User: The target is inorganic pyrophosphatase from Methanosarcina mazei, with this sequence: MTERQVECVLIEIPQGSRNKYEYDKERKVIRFDRMLFSSIVYPCDYGFFPDTLALDGDPLDAMVLMWEPTFPGCVIDVHPVAMLDMEDDKGRDEKILCVPQRDPLWNYIKTIEQVPPHLLKEITHFFETYKNLERKDVVVYGWRDLETARKVIQEAKDRYTEQKKLSNQ

The starting design is a 74-residue minibinder: RRSRYRARGGYDSPEAKQRRADQRAERKALEQRYKDAGLSHEAFLAEMRPKHKRFYEEDIRGTREAREEVRRQQ

Predicted structure:
Amino acid sequence: MTERQVECVLIEIPQGSRNKYEYDKERKVIRFDRMLFSSIVYPCDYGFFPDTLALDGDPLDAMVLMWEPTFPGCVIDVHPVAMLDMEDDKGRDEKILCVPQRDPLWNYIKTIEQVPPHLLKEITHFFETYKNLERKDVVVYGWRDLETARKVIQEAKDRYTEQKKLSNQ
Amino acid sequence: RRSRYRARGGYDSPEAKQRRADQRAERKALEQRYKDAGLSHEAFLAEMRPKHKRFYEEDIRGTREAREEVRRQQ
Repeated sequence: MTERQVECVLIEIPQGSRNKYEYDKERKVIRFDRMLFSSIVYPCDYGFFPDTLALDGDPLDAMVLMWEPTFPGCVIDVHPVAMLDMEDDKGRDEKILCVPQRDPLWNYIKTIEQVPPHLLKEITHFFETYKNLERKDVVVYGWRDLETARKVIQEAKDRYTEQKKLSNQ
Repeated sequence: RRSRYRARGGYDSPEAKQRRADQRAERKALEQRYKDAGLSHEAFLAEMRPKHKRFYEEDIRGTREAREEVRRQQ
């Protein structure tokens, strides 16, 4: 896997949104799920890598740093730079931090050390707190490096491919 | 159309569910001990991080083994 391998993310929730949107794979549309219970907003664009299978059985989650937010349903080419290592009441909940491939304001960032530190703190704080009023258990362990992010992405792709091959036999 | 993924990718087997439940129970017990002792959340995370890494490795290994077992049965 090369350092510059481009990945594809489908955005569900744009930066600044208090609304949670989710992709409905069966109907191939974005659906409104709910408003966040707190007076907070998503700190970055948020979505998932299509054709992946995380250890929880859902597609692998992605966060994309954007100057201007995209919109629900937007597909964007990115490259990973880090991973937020966390869990909720249903278990492991990895989230890959990415930058847009075709945005010169962001695409120079290759690793977590190049991300503005306060932005990492804001993202961490958001995920530590966004479900507190829903009384859901969340633990954020911190950030992992690009190598870990790449490994998790590749494993999720492999898991998806293997599941699909077994289903087709 | 038939699905051959009855082991559910190794992440949804009875063994995988029990493993994750045990991992969560261990984390919750440690978290409660730190709260009861009045110790900081940061101290809890510091002790928990190596355990969390071990749990991840266990999940990866268990999922891989379950997938290989399904493949061998075909």

Where does it sit?

Reply: Its two helices and a loop lie across target strands bearing Glu87 and Tyr141, loops bearing Leu55, Arg92 and Asp137, and a helix bearing Glu155 and Leu166. All structures and outcomes here are computed, with no measurements behind them.

User: For the first trial, would the binder mutation Gln74 to Arg make binding worse or better?

Reply: Neither, by prediction. Gln74 only grazes the target's Leu166 and Gln169, and Arg finds no steady partner, so little seems at stake. The start remains the running best.

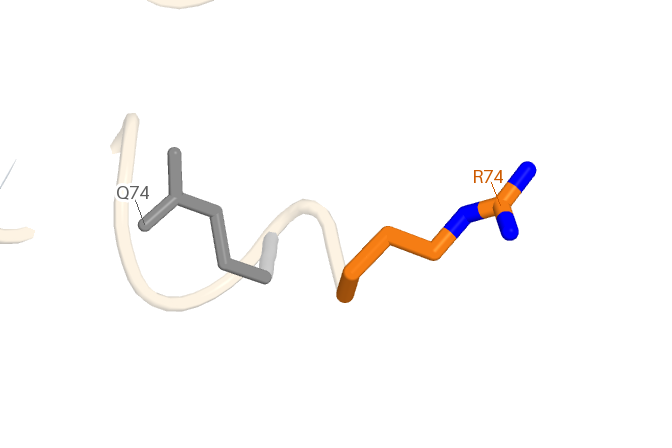
Gln74 to Arg, with the old binder overlaid on the new pose, old side chain gray and new orange; target residues, otherwise blue, are too distant to appear. Only one of the repeated predictions is pictured each time, with dashes for its possible hydrogen bonds; the text goes by what most predictions agree on, which may be fewer bonds.

User: Would Glu31 to Trp be worth keeping?

Reply: No, predicted binding declines sharply. Glu31, in the first helix, lies near the target's like-charged Asp137, yet Trp leaves the binder without a reliable placement. The contacts don't explain this, though bulk may matter.

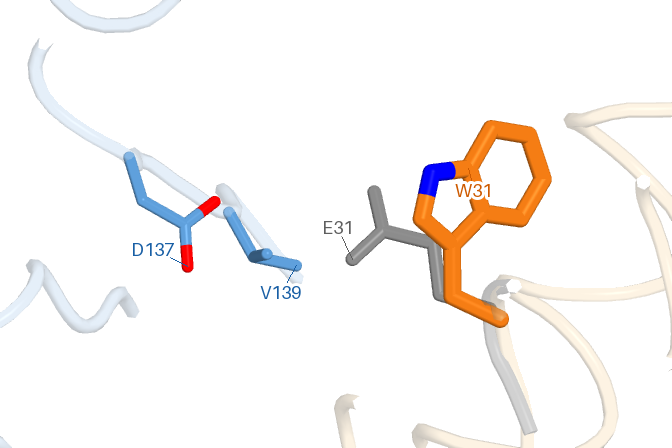
Glu31 to Trp, overlaid on the earlier pose beside target Asp137 and Val139.

User: Up, down or flat: how does Arg27 to Val affect binding?

Reply: Far down, in the prediction. From the first helix, Arg27 forms salt bridges with the target's Glu87 and Asp137 and rests against Val139. Val offers neither charge nor reach, probably why no convincing complex emerges.

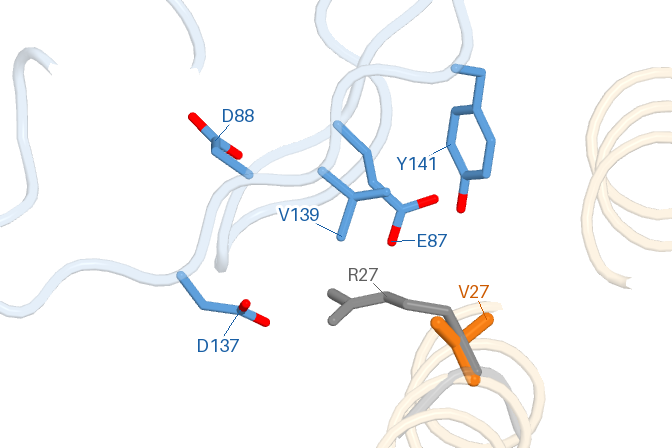
Arg27 to Val, overlaid on the earlier pose beside target Glu87, Asp137 and Val139.

User: Is His52 to Arg worse than the running best?

Reply: Yes, predicted binding is much worse. His52, in the second helix, hydrogen-bonds to the target's Asp85 and Arg92 and leans on Tyr141. With Arg the docking becomes uncertain, perhaps because a long positive side chain sits poorly beside Arg92.

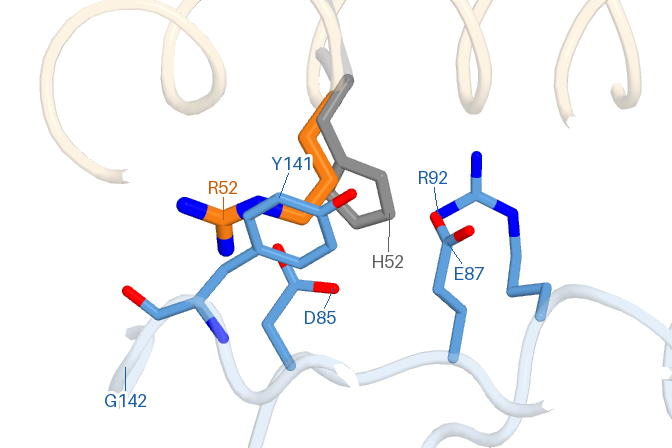
His52 to Arg, overlaid on the earlier pose beside target Asp85, Arg92 and Tyr141.

User: Does Asp59 to Asn give the target a stronger partner?

Reply: No, a far weaker one is predicted, with no dependable pose. Asp59, in the second helix, forms a salt bridge with the target's Arg92. Asn is similar in shape but neutral, suggesting that the charge matters.

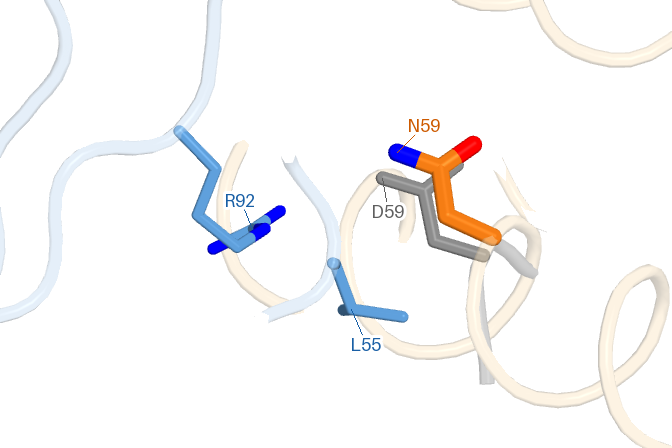
Asp59 to Asn, overlaid on the earlier pose beside target Leu55 and Arg92.

User: With Arg27 to Lys, does the binder hold on any differently?

Reply: Yes, its predicted hold falls steeply, and its placement is unclear. Lys keeps the charge, so bridging the target's Glu87 and Asp137 may require arginine's longer reach and broad guanidinium group.

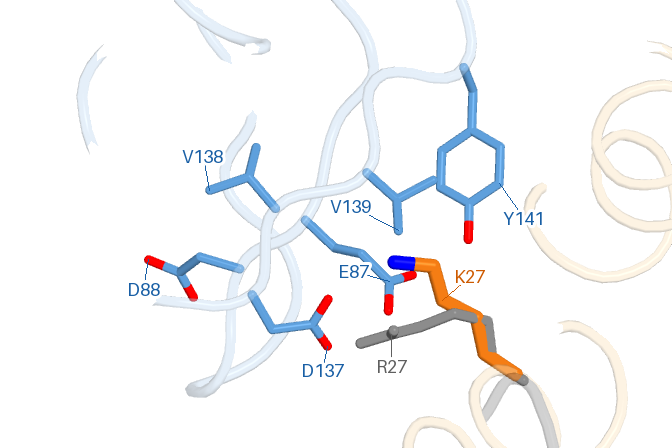
Arg27 to Lys, overlaid on the earlier pose beside target Glu87, Asp137 and Val139.

User: Would Arg27 to His make binding worse or better?

Reply: Much worse, as modelled, with no trustworthy pose. His is short and mostly neutral, so it presumably cannot replace the salt bridges to the target's Glu87 and Asp137.

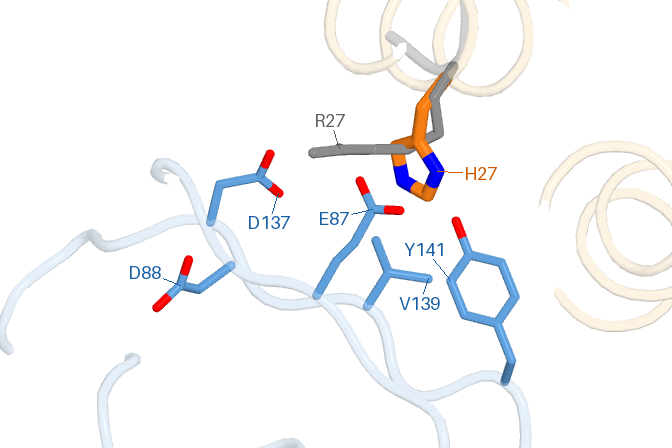
Arg27 to His, overlaid on the earlier pose beside target Glu87, Asp137 and Val139.

User: Would His52 to Met be worth adopting?

Reply: No, predicted binding drops heavily, and the pose is unreliable. Met could plausibly cover the target's Tyr141, but it lacks the ring nitrogens for hydrogen bonding to Asp85 and Arg92.

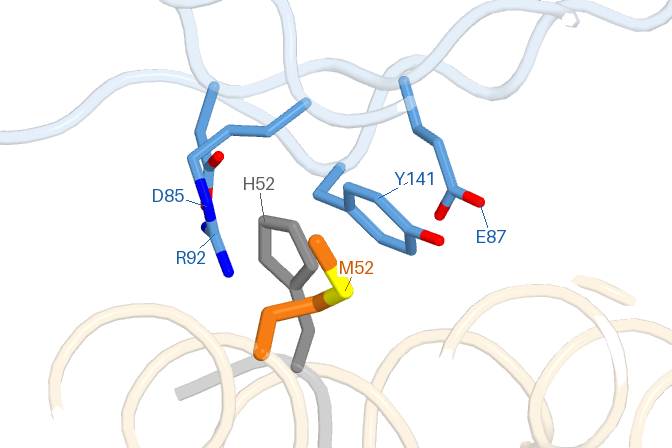
His52 to Met, with target Asp85, Glu87, Arg92 and Tyr141.

User: Up, down or flat for Thr63 to Met?

Reply: Flat, by prediction. Thr63, in the second helix, touches the target's Leu55, and Met also reaches Arg159. Elsewhere, binder Arg67 gains packing against target Leu166, while binder Arg49 loses it against target Tyr141. These shifts may cancel, and the start remains the running best.

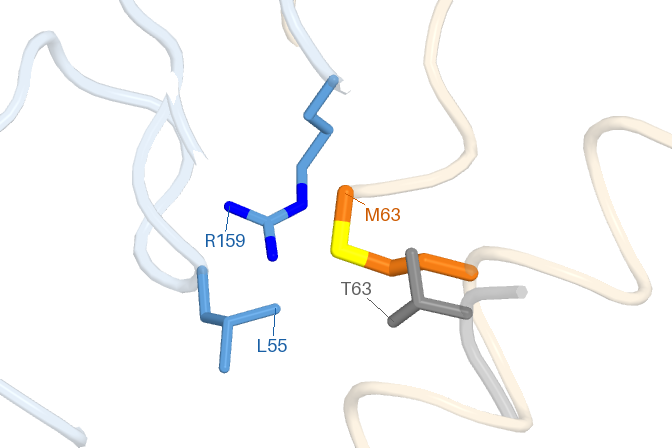
Thr63 to Met, with target Leu55 and Arg159.

User: Is Gly9 to Ile worse than the running best?

Reply: No, predicted binding is far better. Gly9, in a loop, has no steady contact, whereas Ile nestles against the target's Gln163 and Leu166 and hydrogen-bonds to Gln163 through its backbone. The binder's Ala7 backbone also bonds to Gln163, and its Arg8 to the backbone of target Gly57. A branched hydrophobic residue replacing flexible glycine probably anchors this whole stretch. This variant becomes the running best.

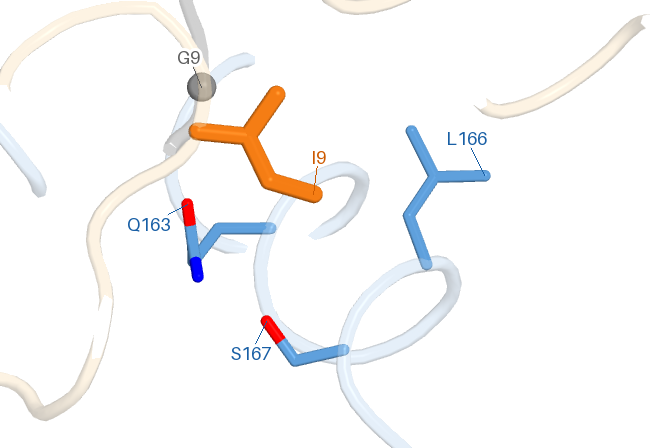
Gly9 to Ile, with target Gln163, Leu166 and Ser167.

User: Does adding Phe55 to His give the target a stronger partner?

Reply: Yes, a stronger one is predicted. On the second helix, either ring merely brushes the target's Arg92, so the contacts don't explain the gain. The mutation is carried forward with Ile9.

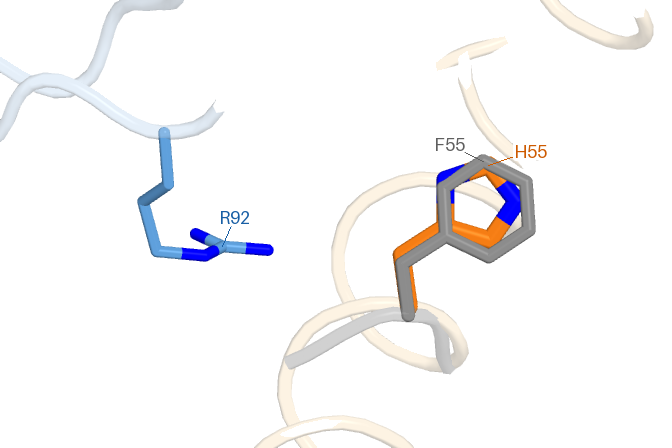
Phe55 to His, with target Arg92.

User: If we swap in Arg67 to Thr, does the hold change?

Reply: Not really, in the prediction. In the running best, Arg67 on the second helix lies against the target's Arg159, Glu162, Gln163 and Leu166, hydrogen-bonding to Gln163 and the Arg159 backbone. Thr touches only Glu162, so those other contacts appear dispensable. Arg67 stays.

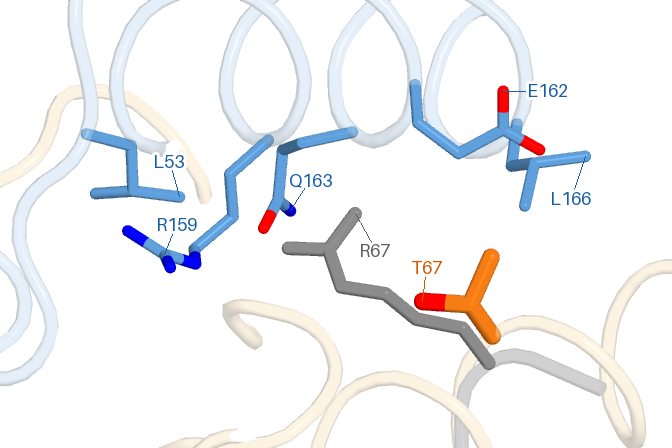
Arg67 to Thr, with target Arg159, Glu162, Gln163 and Leu166.

User: Would Lys53 to Asp make binding worse or better?

Reply: Neither, as computed. Lys53, in the second helix, has no lasting partner. Asp gains a salt bridge with the target's Arg144 but approaches its Asp85, so repulsion may offset attraction. Lys53 stays.

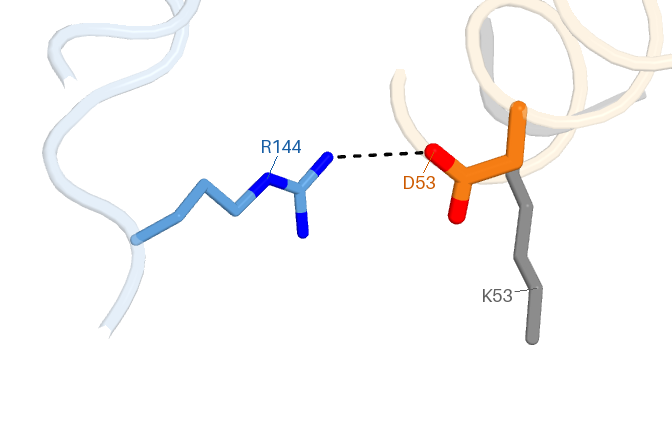
Lys53 to Asp, with target Arg144.

User: Would Tyr56 to Arg be worth keeping?

Reply: Yes, predicted binding improves. Tyr56, in the second helix, rests on the target's Leu55 and Arg92 and hydrogen-bonds to Glu155. Arg preserves that packing and forms salt bridges with Glu94 and Glu155, which apparently outweigh the like charge of Arg92. It joins Ile9 and His55 in the running best.

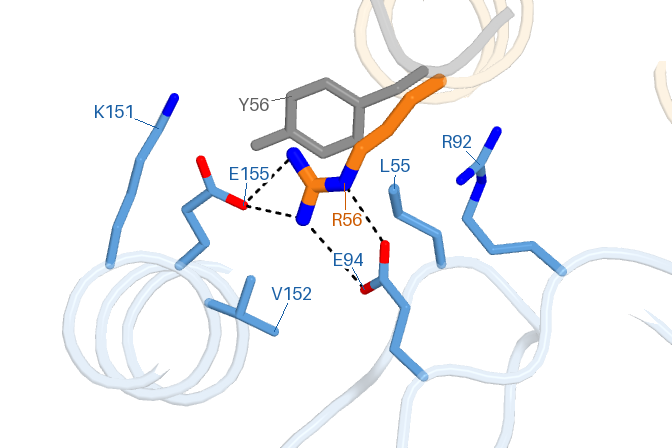
Tyr56 to Arg, with target Leu55, Arg92, Glu94 and Glu155.

User: Up, down or flat for Tyr5 to Lys?

Reply: Flat, as modelled. The loop residue Tyr5 sits against the target's Leu53, Asp58, Pro59 and Tyr160 and bonds to the Thr52 backbone, while Lys only skims Glu26. The binder's Arg1 picks up target Glu22 and Asp58, possibly compensating. Tyr5 stays.

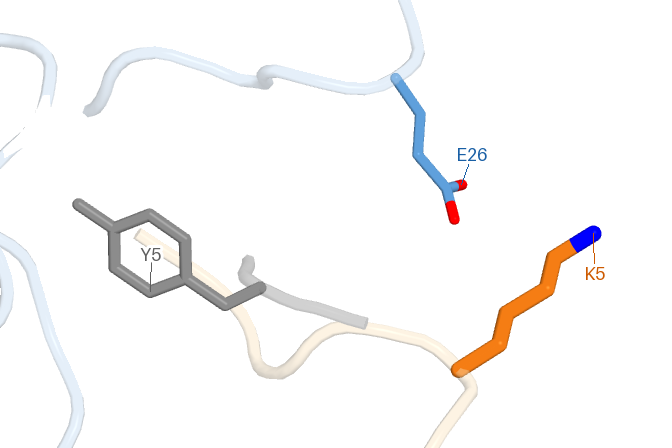
Tyr5 to Lys, with the old binder overlaid on the new pose beside target Glu26.

User: Is His52 to Gln worse than the running best?

Reply: No, predicted binding is equivalent. His52 here hydrogen-bonds to the target's Asp85, Glu87 and Arg92; Gln bonds to Asp85 and Arg144 and still meets Tyr141. A neutral polar side chain may supply what Arg and Met cannot, although those trials involve the starting design, which clouds the comparison. His52 stays.

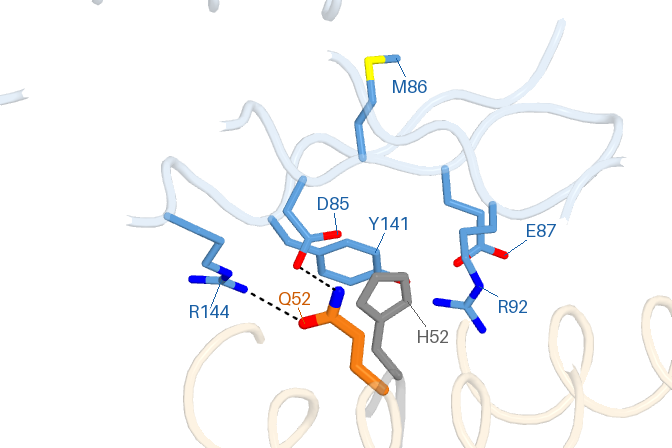
His52 to Gln, with target Asp85, Glu87, Arg92, Tyr141 and Arg144.

User: Does Arg56 to Pro give the target a stronger partner?

Reply: No, a much weaker one is predicted, with no credible docking. Pro cannot form the salt bridges to the target's Glu94 and Glu155, and it likely distorts the binder's second helix.

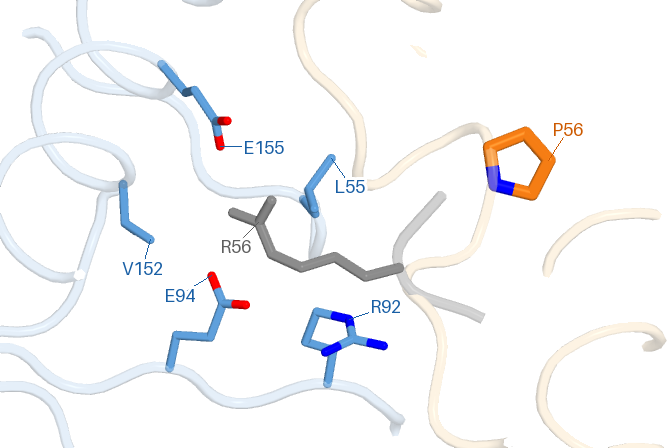
Arg56 to Pro, overlaid on the earlier pose beside target Leu55, Arg92, Glu94 and Glu155.

User: Which design ranks best overall?

Reply: The one combining Gly9 to Ile, Phe55 to His and Tyr56 to Arg. Its modelled interface is confident, and its predicted binding is far better than the start's.

Its sequence is: RRSRYRARIGYDSPEAKQRRADQRAERKALEQRYKDAGLSHEAFLAEMRPKHKRHREEDIRGTREAREEVRRQQ

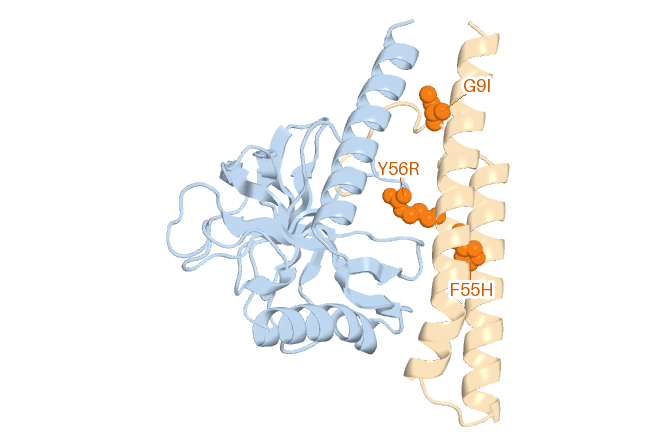
The whole final complex, with the target pale blue, the binder pale orange and side chains differing from the start as orange spheres.

User: What does this target want from a binder?

Reply: The predictions favor closely matched charges: Arg27 for the target's Glu87 and Asp137, Arg56 for its Glu94 and Glu155, and Asp59 for its Arg92. They also favor a hydrogen-bonding His or Gln at binder position 52, and hydrophobic Ile9 against the target's Gln163 and Leu166. His55 is preferred over Phe for unclear reasons. Around these, the binder's Leu45 and Met48 cover target Tyr141, and its Ile60 meets target Leu55, though no trial tests them.

Binder positions 5, 53, 63, 67 and 74 tolerate the substitutions tried, without predicted gain. The predictions argue against replacing Arg27, even with Lys, neutralizing Asp59, or placing Trp at 31, Arg or Met at 52, or Pro at 56.